# Fitting a helical minibinder to a strand surface of pyridoxamine 5'-phosphate oxidase

A surface made of β-strands and short loops poses a problem of fit: a binder has to cover its nonpolar side chains without stranding the polar groups among them away from water. The site considered here, on pyridoxamine 5'-phosphate oxidase from Geodermatophilaceae, mixed small and branched hydrophobic residues with threonines and arginines.

Target sequence: MTPAEGERRVDVLDEAECRALLAASSLARVAFTEGAMPAIQPASFGMSGNDLVISSGLDSGMVAGSRGAVLAFEVDDYDVGARTGWSVTVIGPSRLISDPSRVTALDALGIAPWVPATTRCYIALHMTVVRGRRISSLEAIDSGRPPPYTDPAQDPRMPH

The starting minibinder had 68 residues and faced the site with two helices and a loop.

Starting sequence: HKIDFSKYPQVDELESTFRFFIRIFEEFLRYAREHGDVPEKFVKALKRDLEYTKRVFKEYLEWRRENS

Structure prediction before any mutation:
């Protein structure tokens, strides 16, 4: 029987690092309900203050599922072969932005839509709960000593 | 009345998707109870929507048992 344990480190990212990763990203997965059925869709996004601004279209199921709703939102960048990388999850209240002058103002963020829409709109997601983690593979070192961790849990995330 | 779950693509993965949704939004409701900084209209709407999703999940599990 082989030893089953690889050395793995999971570090909790603080809010500042989560925000920096979000600011450097442009594509996310948004989780919402559509007629009580769960749905997950990719969406382009940008940041404006404490909001994530998600590109959408008025006829989309994402807009229908997001009217006055709490949404979940996730960005990641993993190396599947190395099984290392990071993810950031955001959960919070949302609102629809469809007024043409406000849509035009938000176009200045340069958010490229994932899928063209007949009538453009945005969903603003308030970053109420922001959680991030990094997964590192600790290669065995001849001393048997793991490298120092990047993170202790100083994250103001929702306690479990 | 009855949802025909067989018409959904990826019906075999639907259980894990329901469980993910229910878990993550219940975690948010716990946050809202502990911190009080989420407007009540969102909390009420989420509770209502989550209850509805749980009922549909229960129907899905019954359908799956009858069709597996």
């Amino acid at each position: 029987m082989t030893p089953a344990e690889g050395e793995r480190r999971v570090d909790v990212l603080d809010e500042a690092e989560c925000r920096a990763l979000l600011a450097a990203s442009s594509l996310a997965r948004v989780a919402f309900t559509e007629g009580a059925m769960p749905a997950i869709q990719p969406a382009s996004f940008g940041m404006s203050g404490n909001d994530l601004v998600i590109s959408s279209g008025l006829d989309s199921g994402m807009v229908a599922g997001s009217r006055g709703a709490v949404l979940a939102f996730e960005v990641d960048d993993y190396d599947v072969g190395a099984r290392t990388g990071w993810s950031v999850t955001v959960i919070g209240p949302s609102r629809l932005i469809s007024d043409p002058s406000r849509v035009t103002a938000l176009d200045a963020l340069g958010i490229a839509p994932w899928v063209p829409a007949t009538t453009r709109c945005y969903i603003a997601l308030h970053m109420t709960v922001v959680r991030g983690r990094r997964i590192s593979s600790l290669e065995a070192i001849d001393s048997g000593r793991p490298p120092p961790y990047t993170d202790p849990a100083q994250d103001p995330r929702m306690p479990h | 009345h009855k949802i025909d779950f067989s018409k959904y693509p990826q019906v075999d993965e639907l259980e894990s998707t329901f469980r993910f949704f229910i878990r993550i939004f219940e975690e948010f409701l716990r946050y809202a109870r502990e911190h009080g900084d989420v407007p009540e209209k969102f909390v009420k709407a989420l509770k209502r929507d989550l209850e509805y999703t749980k009922r549909v999940f229960k129907e899905y599990l019954e359908w799956r048992r009858e069709n597996s």

Every structure here was predicted, and every outcome was inferred from those models rather than measured. Each step was made on, and compared with, the best design so far, called the baseline.

## Step 1: T17E

Binder T17, in helix 1, rested against target P38. With glutamate there, the design ranked about the same, and the baseline stood. E17 still met P38, and binder I3 reached target M37. The position seemed to tolerate a longer, charged side chain.

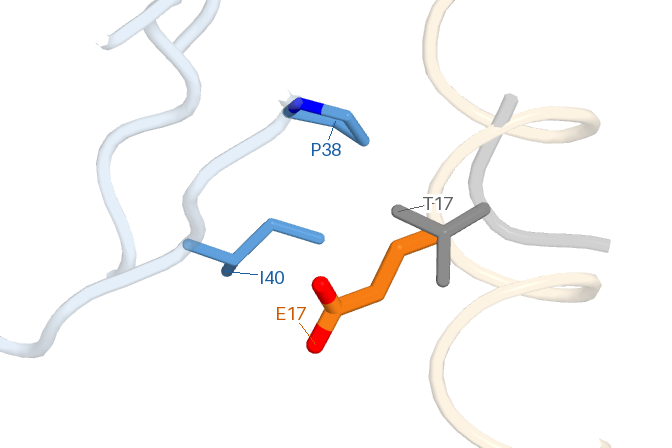
T17E beside target P38 and I40, with the old side chain in gray, the new one in orange and target residues in blue. Dashes in these pictures mark polar contacts in a single prediction; some don't hold up in repeat predictions, and the text doesn't count them.

## Step 2: E27L and T53L

Leucine replaced binder E27 in helix 1, which grazed target R131, and T53 in helix 2, which brushed target T33 and A36. The variant ranked worse and was dropped. It could not be placed reliably on the target. These marginal positions may have suited polar groups, although the effects of the two changes could not be separated.

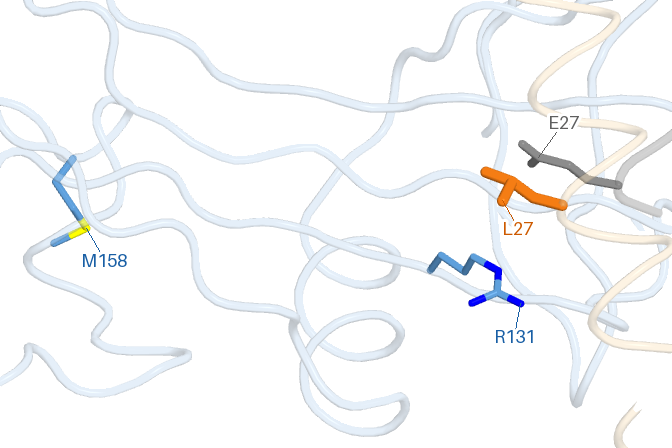
E27L with target R131 and M158.

## Step 3: E27I

Binder E27, in light contact with target R131, was next changed alone, to isoleucine. The modelled interaction got weaker, so glutamate stayed. No dependable binding geometry emerged. Losing a negative charge near arginine was one plausible cause, and putting a β-branched residue in a helix was another.

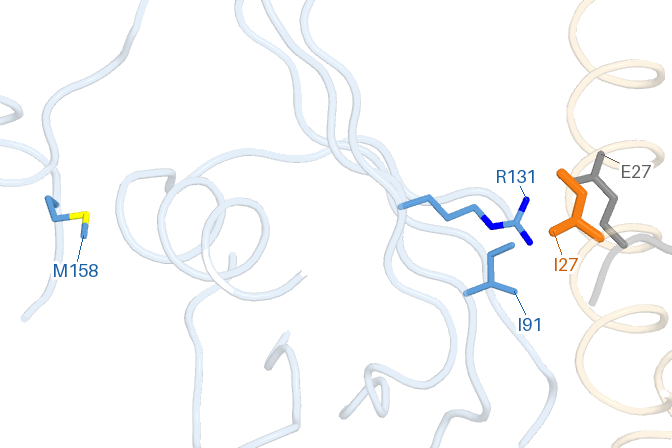
E27I with target I91, R131 and M158.

## Step 4: F28M

Binder F28, in helix 1, lay across target V70, I91, G92, T128 and V129. Methionine in its place ranked worse and was not kept. The binder's position became uncertain. Because glycine leaves the strand backbone exposed, a flat ring probably covered this patch better than a flexible chain could.

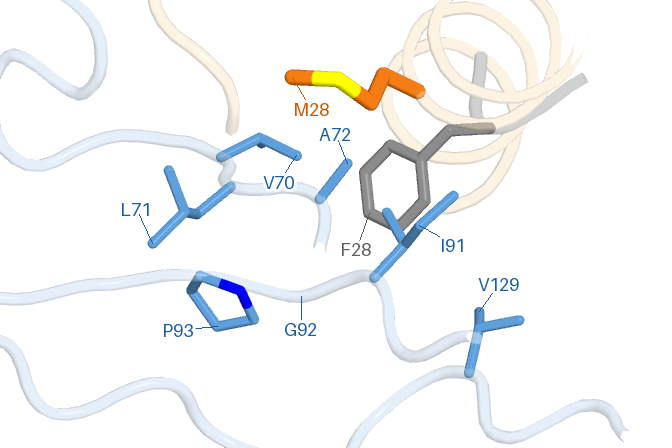
F28M with target residues including V70, I91, G92 and V129.

## Step 5: F28E

The same binder ring, over target V70, I91 and their neighbours, was exchanged for glutamate. This weakened the modelled interaction, and F28 remained. The prediction gave no trustworthy contacts, but a carboxylate here would probably have shed water with little to compensate it.

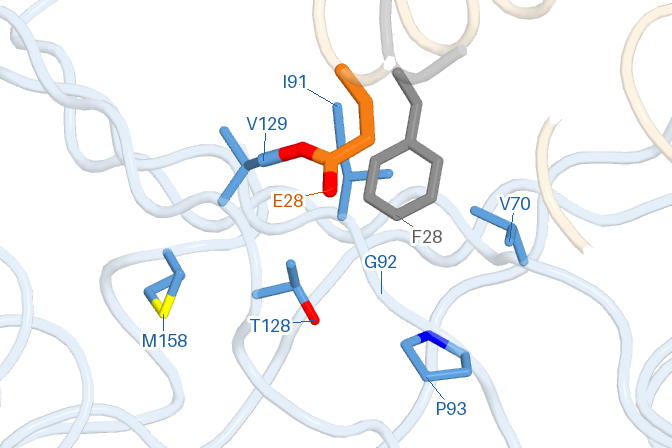
F28E with target residues including V70, I91, T128 and V129.

## Step 6: I24N and F25M

In helix 1, binder I24, which skimmed target I91 and R131, became asparagine, while F25, which covered target V70, L71 and A72, became methionine. The pair ranked worse and was set aside. The complex had no well-defined arrangement. Either the added polarity or the missing ring could have disrupted the helix's nonpolar face.

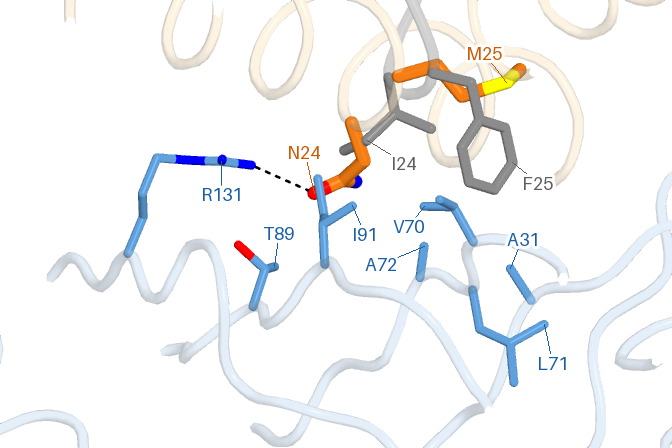
I24N and F25M with target residues including V70, A72, I91 and R131.

## Step 7: F25L and Y52A

Leucine took the place of binder F25, over target V70 to A72, and alanine replaced Y52, which met target A36 from helix 2. The modelled interaction was weaker, and neither change was retained. Where this variant sat was unclear. Lost aromatic surface was a likely cause, at either position or both.

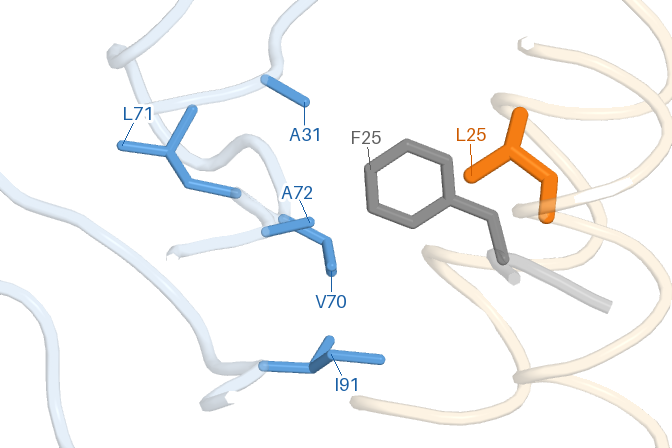
F25L with target A31, V70, L71, A72 and I91.

## Step 8: Y31F

Binder Y31, in helix 1, leaned on target T128 and V129, and phenylalanine removed only its hydroxyl. The design ranked worse, leaving tyrosine in place. With no reliable model of the complex, the contacts did not explain why. The hydroxyl may have suited a partly solvated edge.

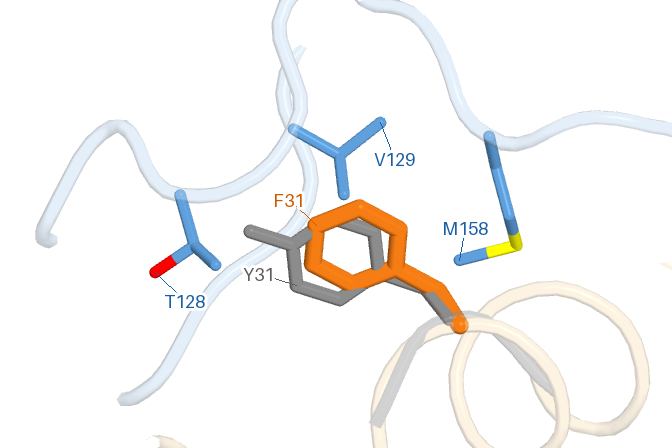
Y31F, laid onto the earlier design's pose, with target T128, V129 and M158.

## Step 9: A45R

Binder A45, in helix 2, had no consistent contact with the target. With arginine there, the modelled interaction got far stronger, and this design became the baseline.

R45 formed a hydrogen bond to the backbone of target R67 and lay along G68 and A69. Elsewhere, binder F42 gained target A69 and V70, and binder T53 hydrogen-bonded to the backbone of target A36. Arginine apparently spanned a gap that alanine could not, anchoring helix 2. A backbone carbonyl can accept such a bond even when its own residue is positively charged.

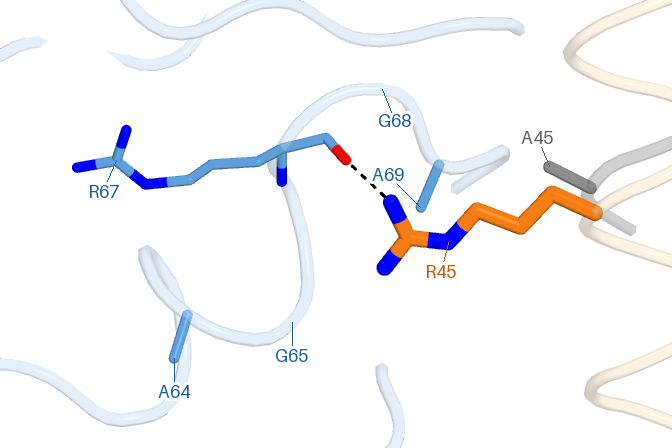
A45R with target A64, G65, R67, G68 and A69.

## Step 10: L46A

Binder L46, in helix 2, pressed against target V70 and was shortened to alanine. The result ranked better and was carried forward.

A46 hardly reached V70, but helix 1 shifted its contacts. Binder F20 and I24 gained target A72, and binder E27 gained target I91. Meanwhile binder F25 lost target L71 and A72, and binder F28 lost target V129. Removing bulk from one helix may have let the other settle more favorably.

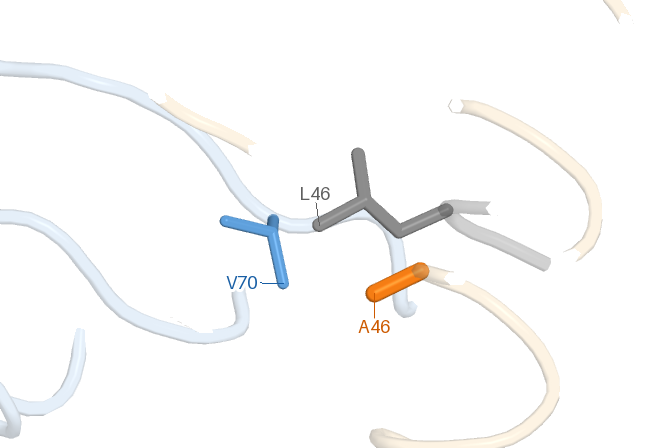
L46A with target V70.

## Step 11: L14M

Methionine was substituted for binder L14, a helix 1 residue touching target M37. The ranking was essentially unchanged, so the baseline kept leucine. M14 held the same contact, while binder I3 lost its own with M37. Two nonpolar chains of similar size appeared to serve equally well.

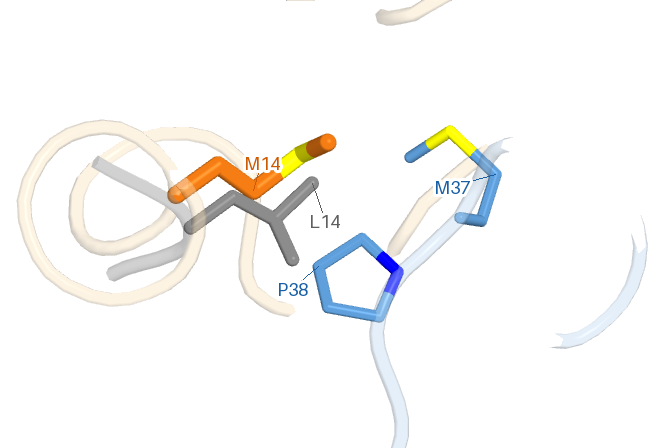
L14M with target M37 and P38.

## Step 12: F18V and E27Y

Binder F18, in helix 1 against target M37 and P38, became valine. Binder E27, which by now lay against target I91 and formed a salt bridge with R131, became tyrosine. This variant ranked far worse and was discarded. No credible placement was found. The smaller side chain at 18, the lost charge pair, or both could have been responsible.

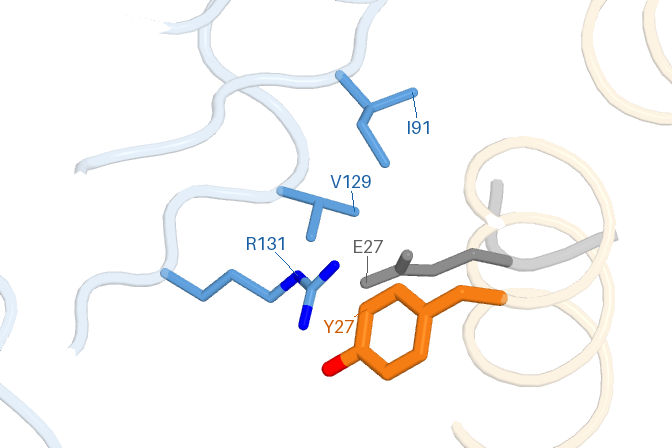
E27Y with target I91, V129 and R131.

## Step 13: Y8F and R45A

Binder Y8, a loop residue on target M37, became phenylalanine, and binder R45, which engaged target R67 to A69, returned to alanine. The modelled interaction got far weaker, and the baseline was retained. The binding mode was left unresolved. Given step 9, losing arginine was the likelier cause, though Y8F was never tested alone.

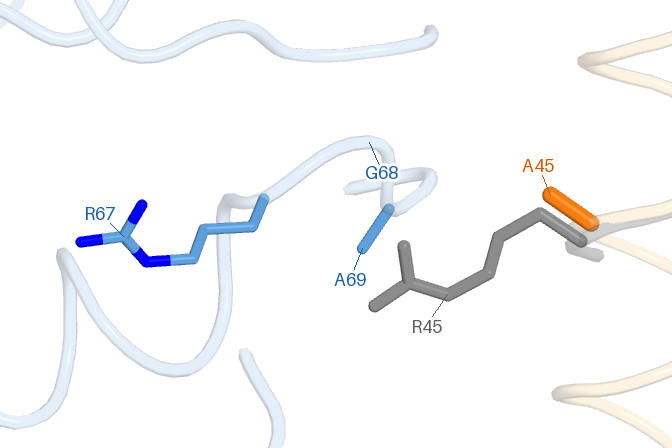
R45A with target R67, G68 and A69.

## Step 14: F21M

Binder F21, in helix 1, sat against target A31, F32, T33 and P38. Changing it to methionine strengthened the modelled interaction and gave a new baseline.

M21 kept those partners. Binder T17 gained target I40, binder F20 gained target A31, and binder F25 gained target T33, while binder I3 left target M37. A slimmer, flexible chain probably let its neighbours approach. The same substitution had ranked worse at binder position 28, so its value depended on the surroundings.

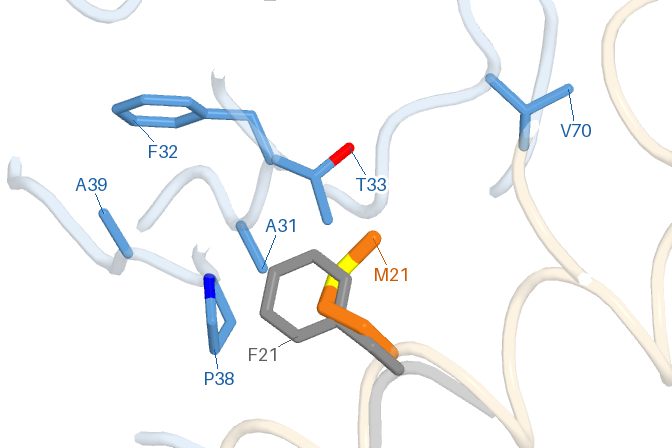
F21M with target residues including A31, F32, T33 and P38.

## Step 15: F25W and E27R

Tryptophan replaced binder F25, on target T33 and V70, and arginine replaced binder E27, the partner of target I91 and R131. The design ranked worse, and both changes were dropped.

W25 kept the old contacts and added a hydrogen bond to the V70 backbone. R27 still touched I91 but had lost R131. Binder F28 and Y52 also lost target G92 and G35, respectively. Replacing a salt bridge with like charges plausibly outweighed the new bond, although the larger ring might also have cost something.

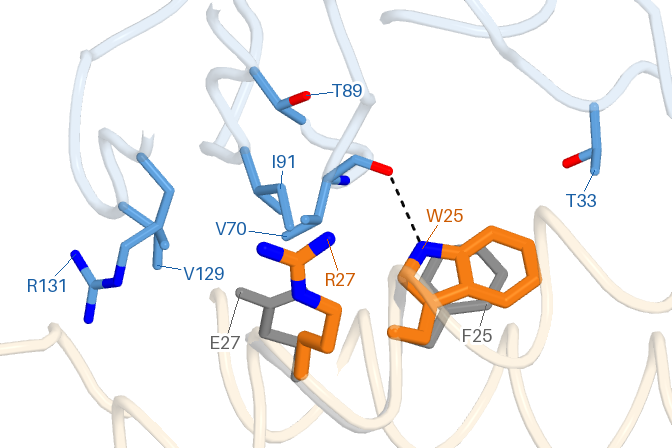
F25W and E27R with target residues including T33, V70, I91 and R131.

## Step 16: T17E and F20Y

Binder T17, against target P38 and I40, became glutamate, and binder F20, against target A31 and A72, became tyrosine. Together they ranked better and were kept.

Both new side chains retained the old partners, and binder Q10, in the loop, gained a hydrogen bond to the backbone of target P38. A small adjustment of the fit may have helped. T17E had been neutral in step 1, but on a different baseline, so neither change could take sole credit.

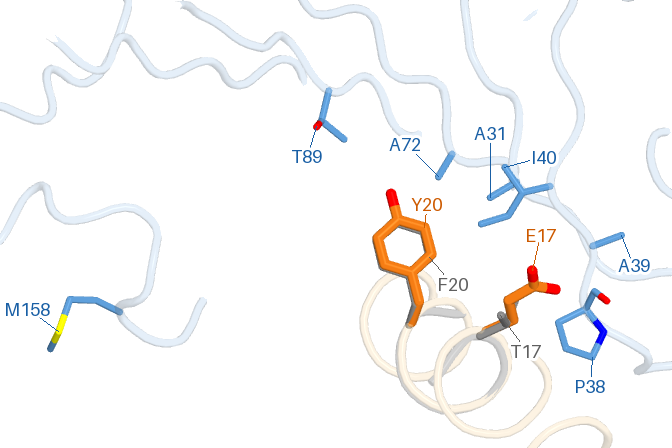
T17E and F20Y with target residues including A31, P38, I40 and A72.

## The design with T17E, F20Y, F21M, A45R and L46A

The design from step 16 was the best overall. It ranked far better than the start, and its interface was predicted with confidence.

Final sequence: HKIDFSKYPQVDELESEFRYMIRIFEEFLRYAREHGDVPEKFVKRAKRDLEYTKRVFKEYLEWRRENS

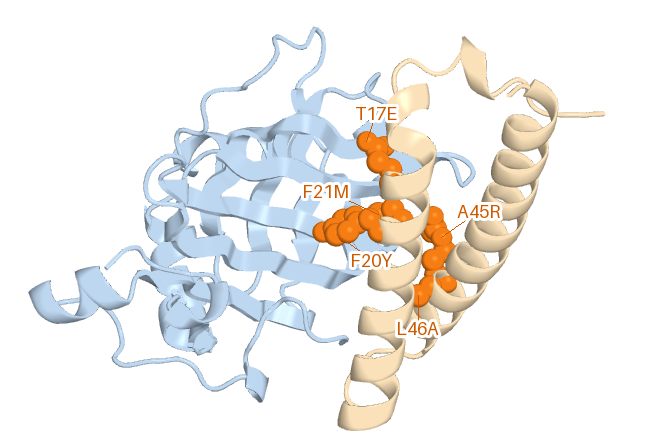
The whole final complex, with the target in pale blue, the binder in pale orange and side chains that differ from the start as orange spheres.

## What this target wanted from a binder

The predictions favored a largely nonpolar face on helix 1, with phenylalanine at 28 over target V70, I91 and G92, tyrosine at 31 beside target T128 and V129, and flexible methionine at 21 against target A31 to T33. Binder I24 and F25 filled out that face, while binder F5, Y8, L14 and F18 gathered around target M37. Of these supporting positions, only 14 was varied alone, and it accepted methionine.

They also favored arginine at binder position 45, reaching the target backbone at R67, with a small residue next to it at 46. Glutamate was preferred at binder position 27, opposite target R131, and binder E17 and Y20 were favored as a pair.

The changes to avoid, by the same predictions, were removing the ring at binder position 28 or the hydroxyl at 31, and giving up the charged side chains at 27 or 45. Every variant that replaced binder F18, I24, F25, Y52 or T53 also ranked worse, though always in the company of a second change.